# Substitutions in a minibinder against toxin RelE1

The target was toxin RelE1 from Brevundimonas.

Target sequence: MNYRVRLLPPARSDLIRVSNFLAEVSPGAALRAADVLDKALRTLAMFPERAPKNRIGGRDMIVRFGQAGYVIRYRVVGADVIVTRIFHTLEDRSA

Starting binder sequence: DKAEIMKDVEKVGAFLGPKNRKEIEKLQRLLRRYYDDGDEDVLDEINELEVLLTENVEKKMAKEKKNQ

Here is the predicted structure of the unmutated complex.
Amino acid sequence: MNYRVRLLPPARSDLIRVSNFLAEVSPGAALRAADVLDKALRTLAMFPERAPKNRIGGRDMIVRFGQAGYVIRYRVVGADVIVTRIFHTLEDRSA
Amino acid sequence: DKAEIMKDVEKVGAFLGPKNRKEIEKLQRLLRRYYDDGDEDVLDEINELEVLLTENVEKKMAKEKKNQ
């Protein structure tokens, strides 16, 4: 098991953005969501094919939280899991 | 697809060995419900098992590194 999970700069920015939005509404929920996202990202090192590949080779992992959730968009390239975007489930996900 | 994730699960199970057999079998059952039946209500339980197994792999890898 030698997969390395890496967040590209847009995904790092996405993580900050979705966390800040939730923190404005509920700081306690924002902490719980951050923990859920961190743990989900870590599981990709072991279960990189958890989400099916789409037609362009990307994968969208759905992480539920409350009545909505997050989408972790990533690709598997060699031994790397490259996280390209993170969205709230109600966001426009067109790349 | 389901086949791809089941290969990941089998690799983790082979690494962890028989001590985690029940957790691996449960994860396989939940993944079949998710992919075959469209049962999205099991998604949280799948994620929790994946976290548990990931932690166990990390612990085993750390122990093996220390023993070498």

Every structure and binding outcome described here was predicted by computation, and none was measured.

## Round 1: D8L, L43I and D44G

With D8L, L43I and D44G, predicted association with the target deteriorated sharply. The binder's Asp8 had rested against target Phe47 and Pro48 and hydrogen-bonded to the backbone of Glu49, which a leucine side chain cannot do. Binder Leu43 had met target Ile62 and Arg64, while Asp44 only grazed Arg64. The variant had no reliable bound structure, and no single substitution could be blamed.

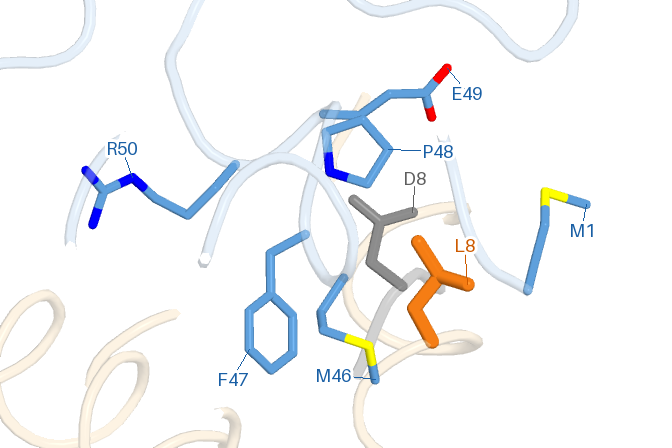
D8L near target Phe47, Pro48 and Glu49, with the old side chain gray, the new one orange and target residues blue. Here and below, any dashes link polar atoms that lie close in one sampled model; the text goes by what most predictions agree on, which may be fewer bonds.

## Round 2: E40R

The E40R variant was predicted to bind worse than the starting design. Binder Glu40 had made a backbone hydrogen bond to target Arg64, whereas the arginine kept no lasting contact. Binder Leu43 also lost Arg64, and contacts gained elsewhere did not compensate. Repulsion between the arginines may have loosened this region.

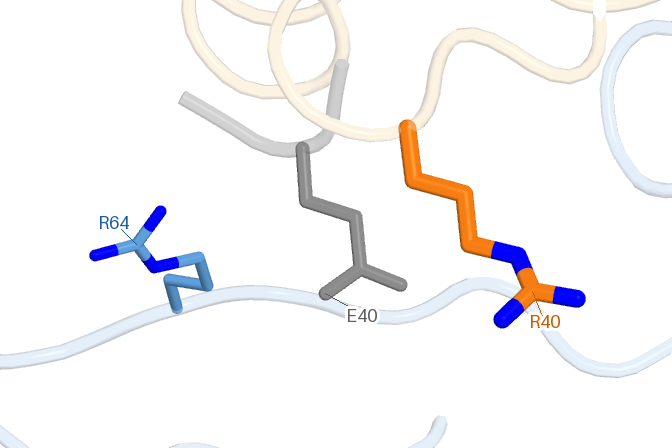
E40R beside target Arg64.

## Round 3: E50R

Relative to the starting design, E50R strongly disfavored modelled complex formation. Binder Glu50 had lain against target Thr43 and Phe47 and formed a salt bridge with target Arg50. The variant could not be placed with confidence, plausibly because it put a long, positive side chain next to that arginine.

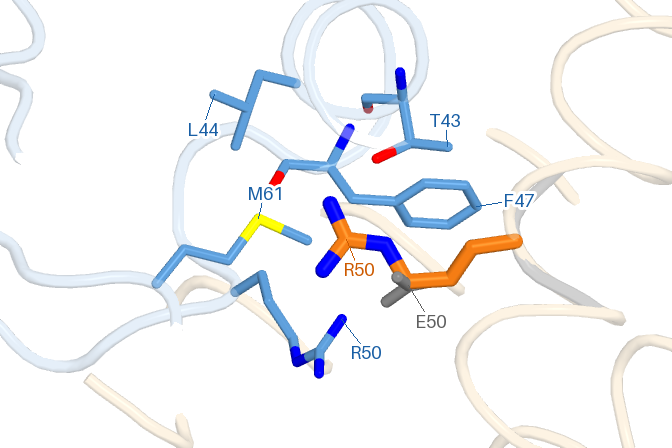
E50R overlaid on the earlier pose, near target Thr43, Phe47 and Arg50.

## Round 4: I5V and E50A

The binder carrying I5V and E50A outperformed the starting design in predicted binding. In helix 1, Val5 kept isoleucine's contacts with target Glu49 and Arg50 but no longer reached Phe47. In helix 3, Ala50 still met target Thr43, Phe47 and Arg50, without the salt bridge. A neutral residue may suit this partly nonpolar spot, though neither substitution was tested alone. Both were carried forward.

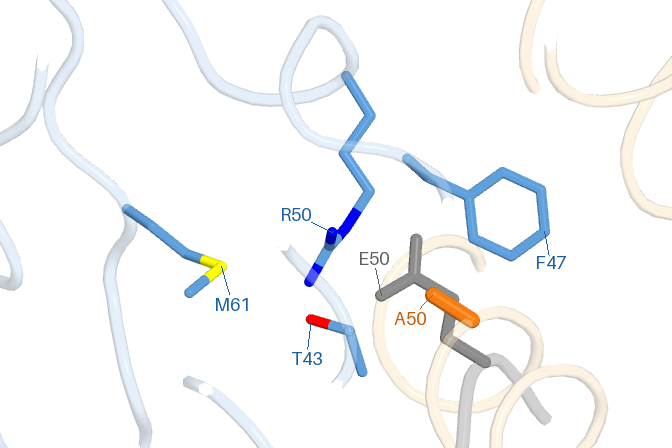
E50A among target Thr43, Phe47 and Arg50.

## Round 5: E4Q and L31A

For the E4Q and L31A variant, predicted binding was weaker than that of the best design so far. Binder Gln4 stayed against target Glu49 and removed a pairing of like charges, which would ordinarily help. In helix 2, Ala31 lost leucine's faint contact with target Arg50, and Tyr35 lost its hydrogen bond to the target's Glu49 backbone. Leu31 may have supported that region, but its effect was not isolated.

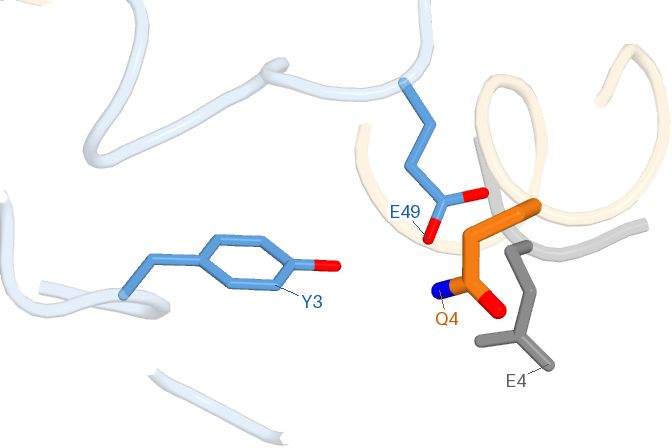
E4Q near target Tyr3 and Glu49.

## Round 6: D44P and E55Y

With D44P and E55Y, association appeared to deteriorate in the prediction. The binder gave up the salt bridges from Asp44 to target Arg64 and from Glu55 to target Lys39. Pro44 still touched Arg64, but Tyr55 found no stable partner. Either the lost charges or proline's tendency to disrupt a helix could have been responsible.

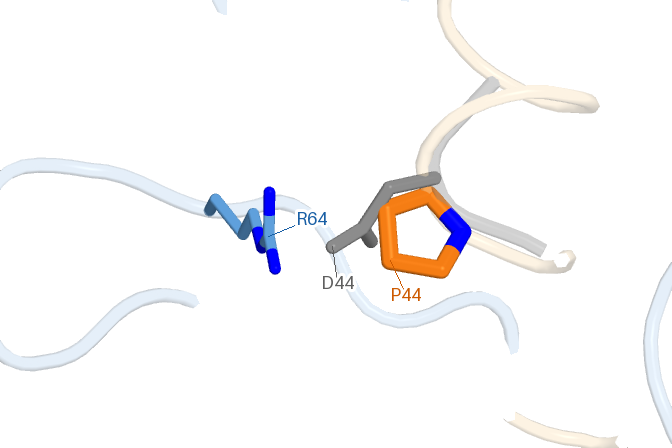
D44P beside target Arg64.

## Round 7: V5N, L53Y and M61L

The V5N, L53Y and M61L variant was predicted to bind far worse, with no dependable arrangement on the target. Binder Val5 had contacted target Glu49 and Arg50, Leu53 had leaned on Phe47, and Met61 had only brushed Met1. A polar asparagine or bulky tyrosine might have upset the nonpolar packing.

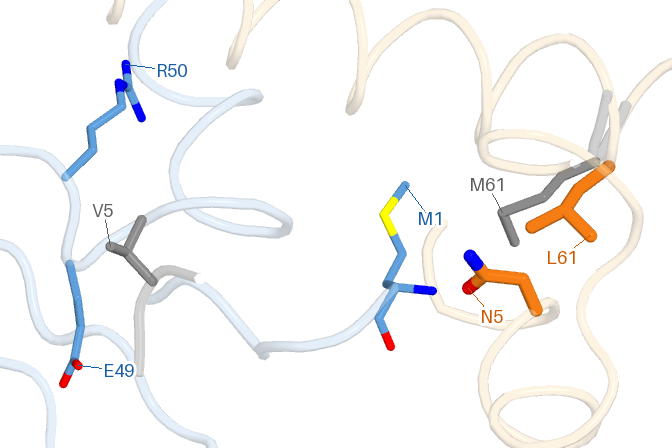
V5N and M61L overlaid on the earlier pose, near target Met1, Glu49 and Arg50.

## Round 8: V51G and E55R

Relative to the best design so far, V51G with E55R disfavored the computed complex. Binder Val51 had sat against target Lys39 and Thr43, whereas glycine hardly reached Thr43, and neighboring Ala50 lost that threonine. Binder Arg55 could not replace glutamate's salt bridge to Lys39. Reduced packing, glycine's flexibility and charge reversal were all plausible costs.

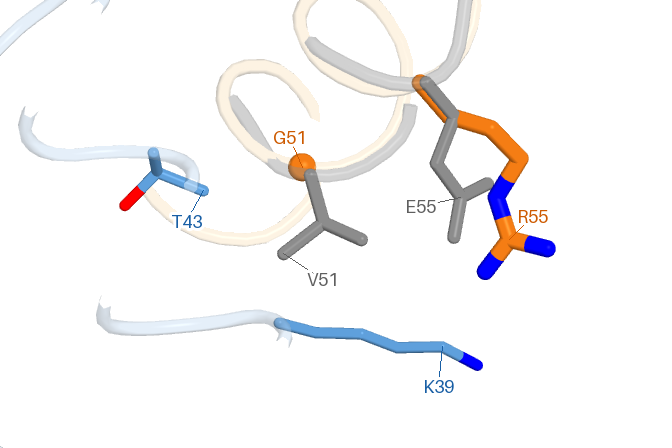
V51G and E55R near target Lys39 and Thr43.

## Round 9: Y35F and L53G

The binder carrying Y35F and L53G fell far below the best design so far in predicted binding. Phenylalanine lacked the hydroxyl available to binder Tyr35 for bonding to the target's Glu49 backbone, and glycine removed the side chain that met target Phe47. No convincing complex emerged, so the two losses could not be weighed separately.

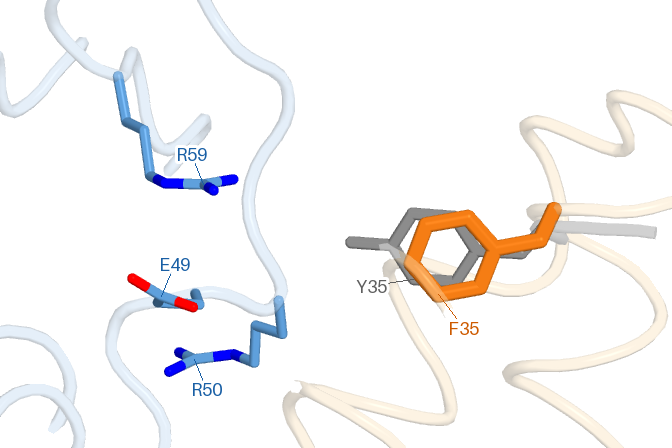
Y35F overlaid on the earlier pose, near target Glu49, Arg50 and Arg59.

## Round 10: L30A, L52K and K65A

For the L30A, L52K and K65A variant, predicted binding was much weaker. None of these binder positions held a persistent target contact before or after, and binder Phe15 and Val57 even gained contact with target Met1. The contacts did not explain the result, although losing leucines might have destabilized the binder's own fold.

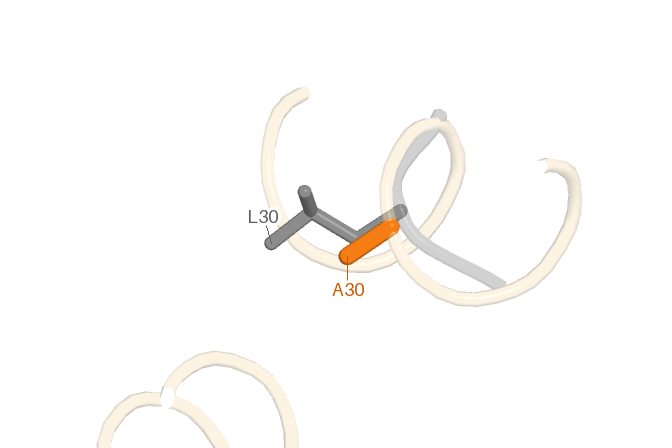
L30A, with no target residue close enough to be drawn.

## Round 11: Y35L and A50L

With Y35L and A50L, predicted association held about steady, and neither was kept. Binder Leu50 met target Thr43, Phe47 and Arg50, just as alanine had. Leu35 lost tyrosine's backbone hydrogen bond, while binder Tyr34 gained contact with target Pro52. That hydrogen bond was therefore dispensable in at least this combination.

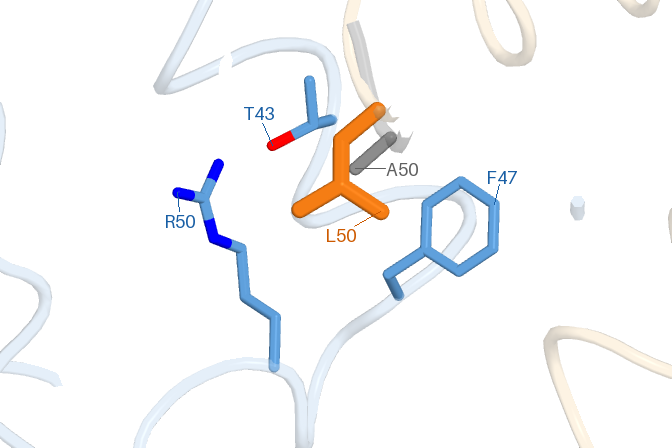
A50L among target Thr43, Phe47 and Arg50.

## Round 12: N47L, V57A and K63A

The N47L, V57A and K63A variant was predicted to bind better, and all three substitutions were carried forward. Binder position 47 traded a hydrogen bond to target Arg50 for nonpolar contact with Ala40. Binder Ala57 retained target Met46, and position 63 stayed clear of the target. Elsewhere, binder Glu4 gained salt bridges to target Lys53 and Arg59. Leucine on a nonpolar patch was an appealing explanation, but the credit belonged to the set.

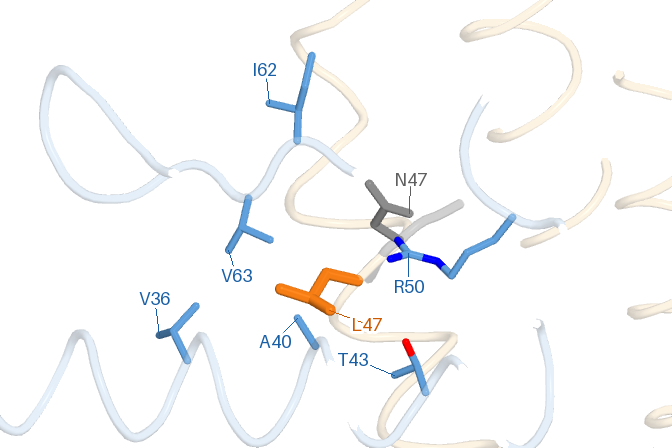
N47L near target Val36, Ala40, Arg50 and Ile62.

## Round 13: Y35E, A50H and V51D

Relative to the best design so far, Y35E, A50H and V51D heavily disfavored the modelled complex, leaving its geometry uncertain. Binder Tyr35 had by then been bonding to the target's Arg50 backbone and touching Pro52. Ala50 and Val51 had both met target Thr43, where polar or charged replacements may have been costly to bury.

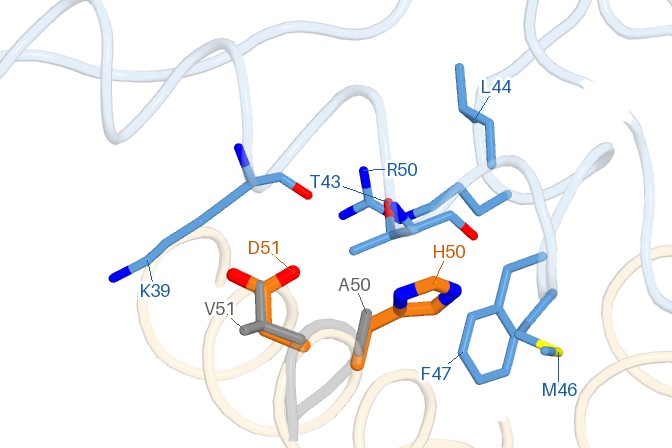
A50H and V51D overlaid on the earlier pose, near target Lys39, Thr43 and Phe47.

## Round 14: D8V

The binder carrying D8V greatly underperformed the best design so far in predicted binding, and no credible pose remained. This round isolated binder Asp8. Despite lying near the like charge of target Glu49, it had hydrogen-bonded to that residue's backbone. Neither valine nor the leucine of round 1 could do so, suggesting that the bond outweighed the repulsion.

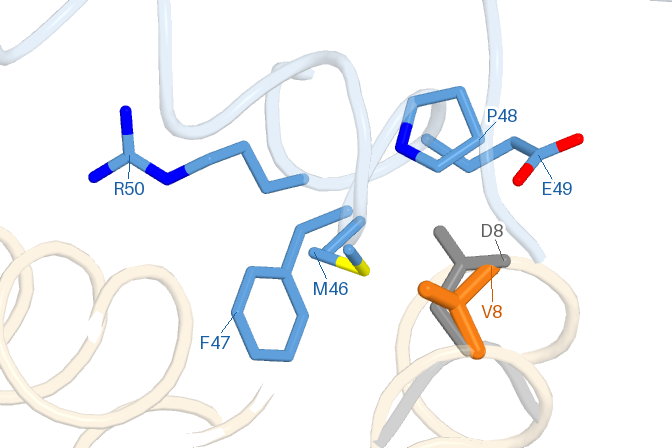
D8V overlaid on the earlier pose, near target Phe47, Pro48 and Glu49.

## Round 15: E4A

For the E4A variant, predicted binding was stronger, and the substitution was carried forward. Binder Ala4 kept the contact with target Glu49 but gave up the salt bridges to Lys53 and Arg59. The contacts alone did not explain the gain. Exposed salt bridges often contribute little, and a small, helix-favoring residue may have fitted better.

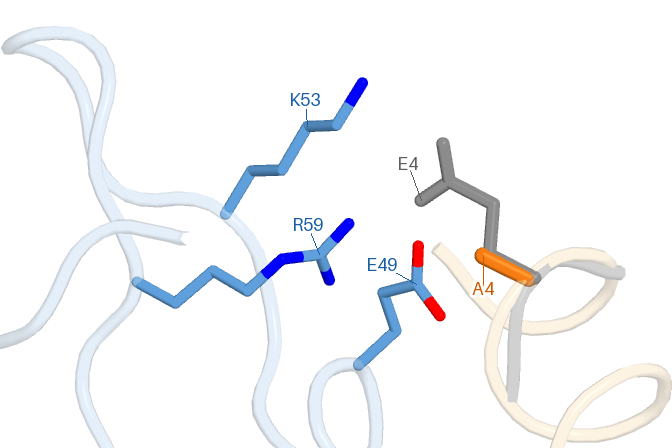
E4A near target Glu49, Lys53 and Arg59.

## Round 16: Y35F and E58S

With Y35F and E58S, predicted association deteriorated severely, and no binding mode was well supported. Binder Glu58 had only skimmed target Met46. The lost Tyr35 hydrogen bond to the target's Arg50 backbone was the more obvious suspect, though serine could also have weakened helix 3.

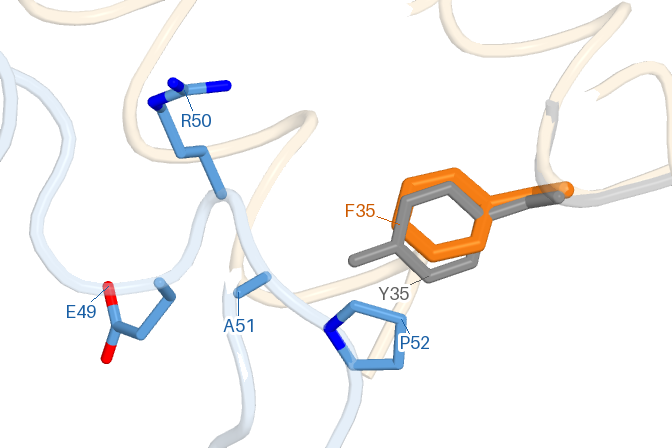
Y35F overlaid on the earlier pose, near target Arg50 and Pro52.

## Round 17: Y35F and D41E

The Y35F and D41E variant was predicted to bind much worse and lacked a trustworthy pose. Binder Asp41 had formed a salt bridge with target Arg64, and glutamate preserved the charge. Suspicion again fell on Y35F, but it was never tested alone, and the tolerated Y35L in round 11 argued against a strict need for the hydroxyl.

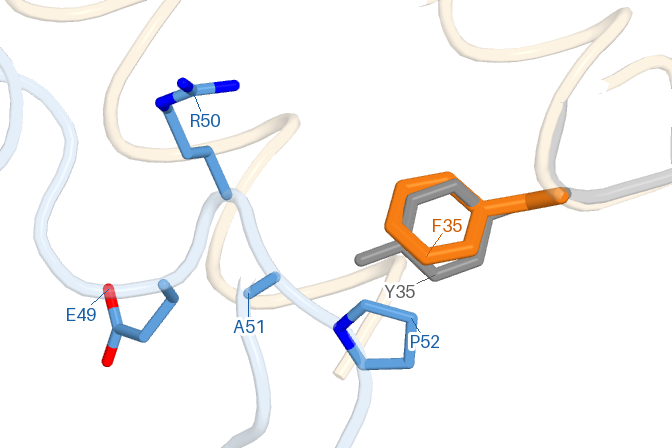
Y35F overlaid on the earlier pose, near target Glu49, Arg50, Ala51 and Pro52.

## Round 18: A4K, V9Y and T54L

Relative to the best design so far, A4K, V9Y and T54L strongly disfavored computed complex formation. Binder Ala4 had touched target Glu49, Val9 had met Phe47, and Thr54 had rested on Thr43 and Met46. Each replacement was larger, so crowding was plausible, but the prediction was too uncertain to locate a clash.

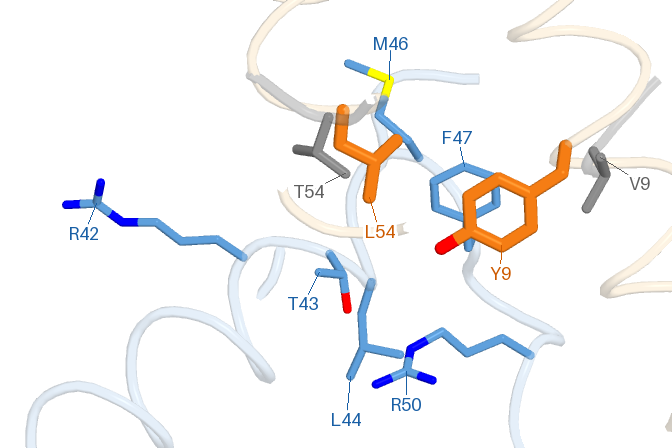
T54L and V9Y overlaid on the earlier pose, near target Thr43, Met46 and Phe47.

## Round 19: L47N, E58I and M61Y

The binder carrying L47N, E58I and M61Y trailed the best design so far by a wide margin in predicted binding. Asparagine replaced the binder leucine that had met target Ala40, isoleucine replaced a glutamate at the edge of target Met46, and tyrosine replaced a methionine lying against target Asn2 and Met46. With no well-defined complex, the cause remained unresolved.

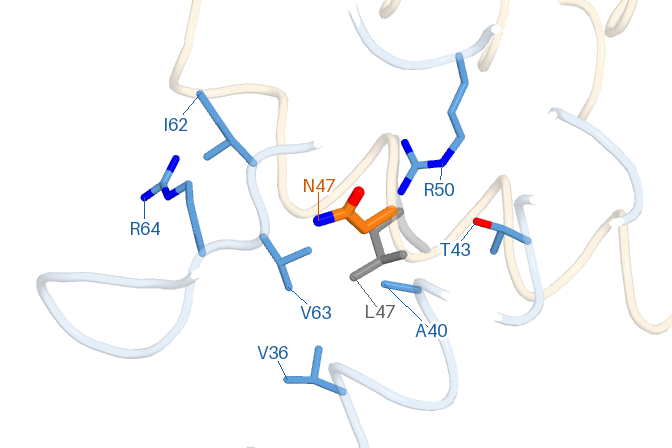
L47N overlaid on the earlier pose, near target Ala40, Arg50 and Ile62.

## The final design

The best design overall came from round 15 and carried E4A, I5V, N47L, E50A, V57A and K63A. It was predicted to bind far better than the start, with a confidently modelled interface.

Final binder sequence: DKAAVMKDVEKVGAFLGPKNRKEIEKLQRLLRRYYDDGDEDVLDEILELAVLLTENAEKKMAAEKKNQ

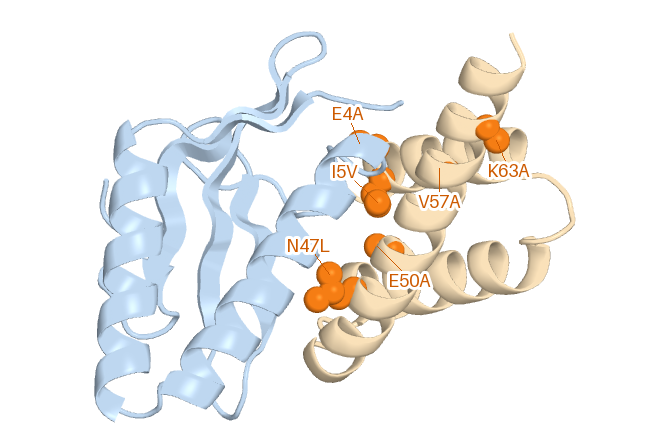
The final complex, with the target pale blue, the binder pale orange and side chains that differ from the start as orange spheres.

## What this target wants from a binder

The predictions favored nonpolar cover for target Phe47, supplied by binder Val9, Val12, Leu27, Ala50 and Leu53. Along the target's helix from Lys39 to Met46, they favored binder Leu47, Val51, Thr54 and Ala57, although these were judged only in combinations.

The clearest polar preference was for binder Asp8, bonded to the target's Glu49 backbone. Alanine beat glutamate at binder position 4, and Tyr35 appeared worth keeping beside target Arg50 and Pro52. Around target Arg64, the favored design retained Leu43 and the acidic Glu40, Asp41 and Asp44.

The predictions argued most directly against valine at binder position 8 and arginine at 40 or 50. More tentatively, they disfavored phenylalanine at 35, glycine or proline in helix 3, bulky aromatics at 9 or 53, and replacing leucines that might support the binder's fold.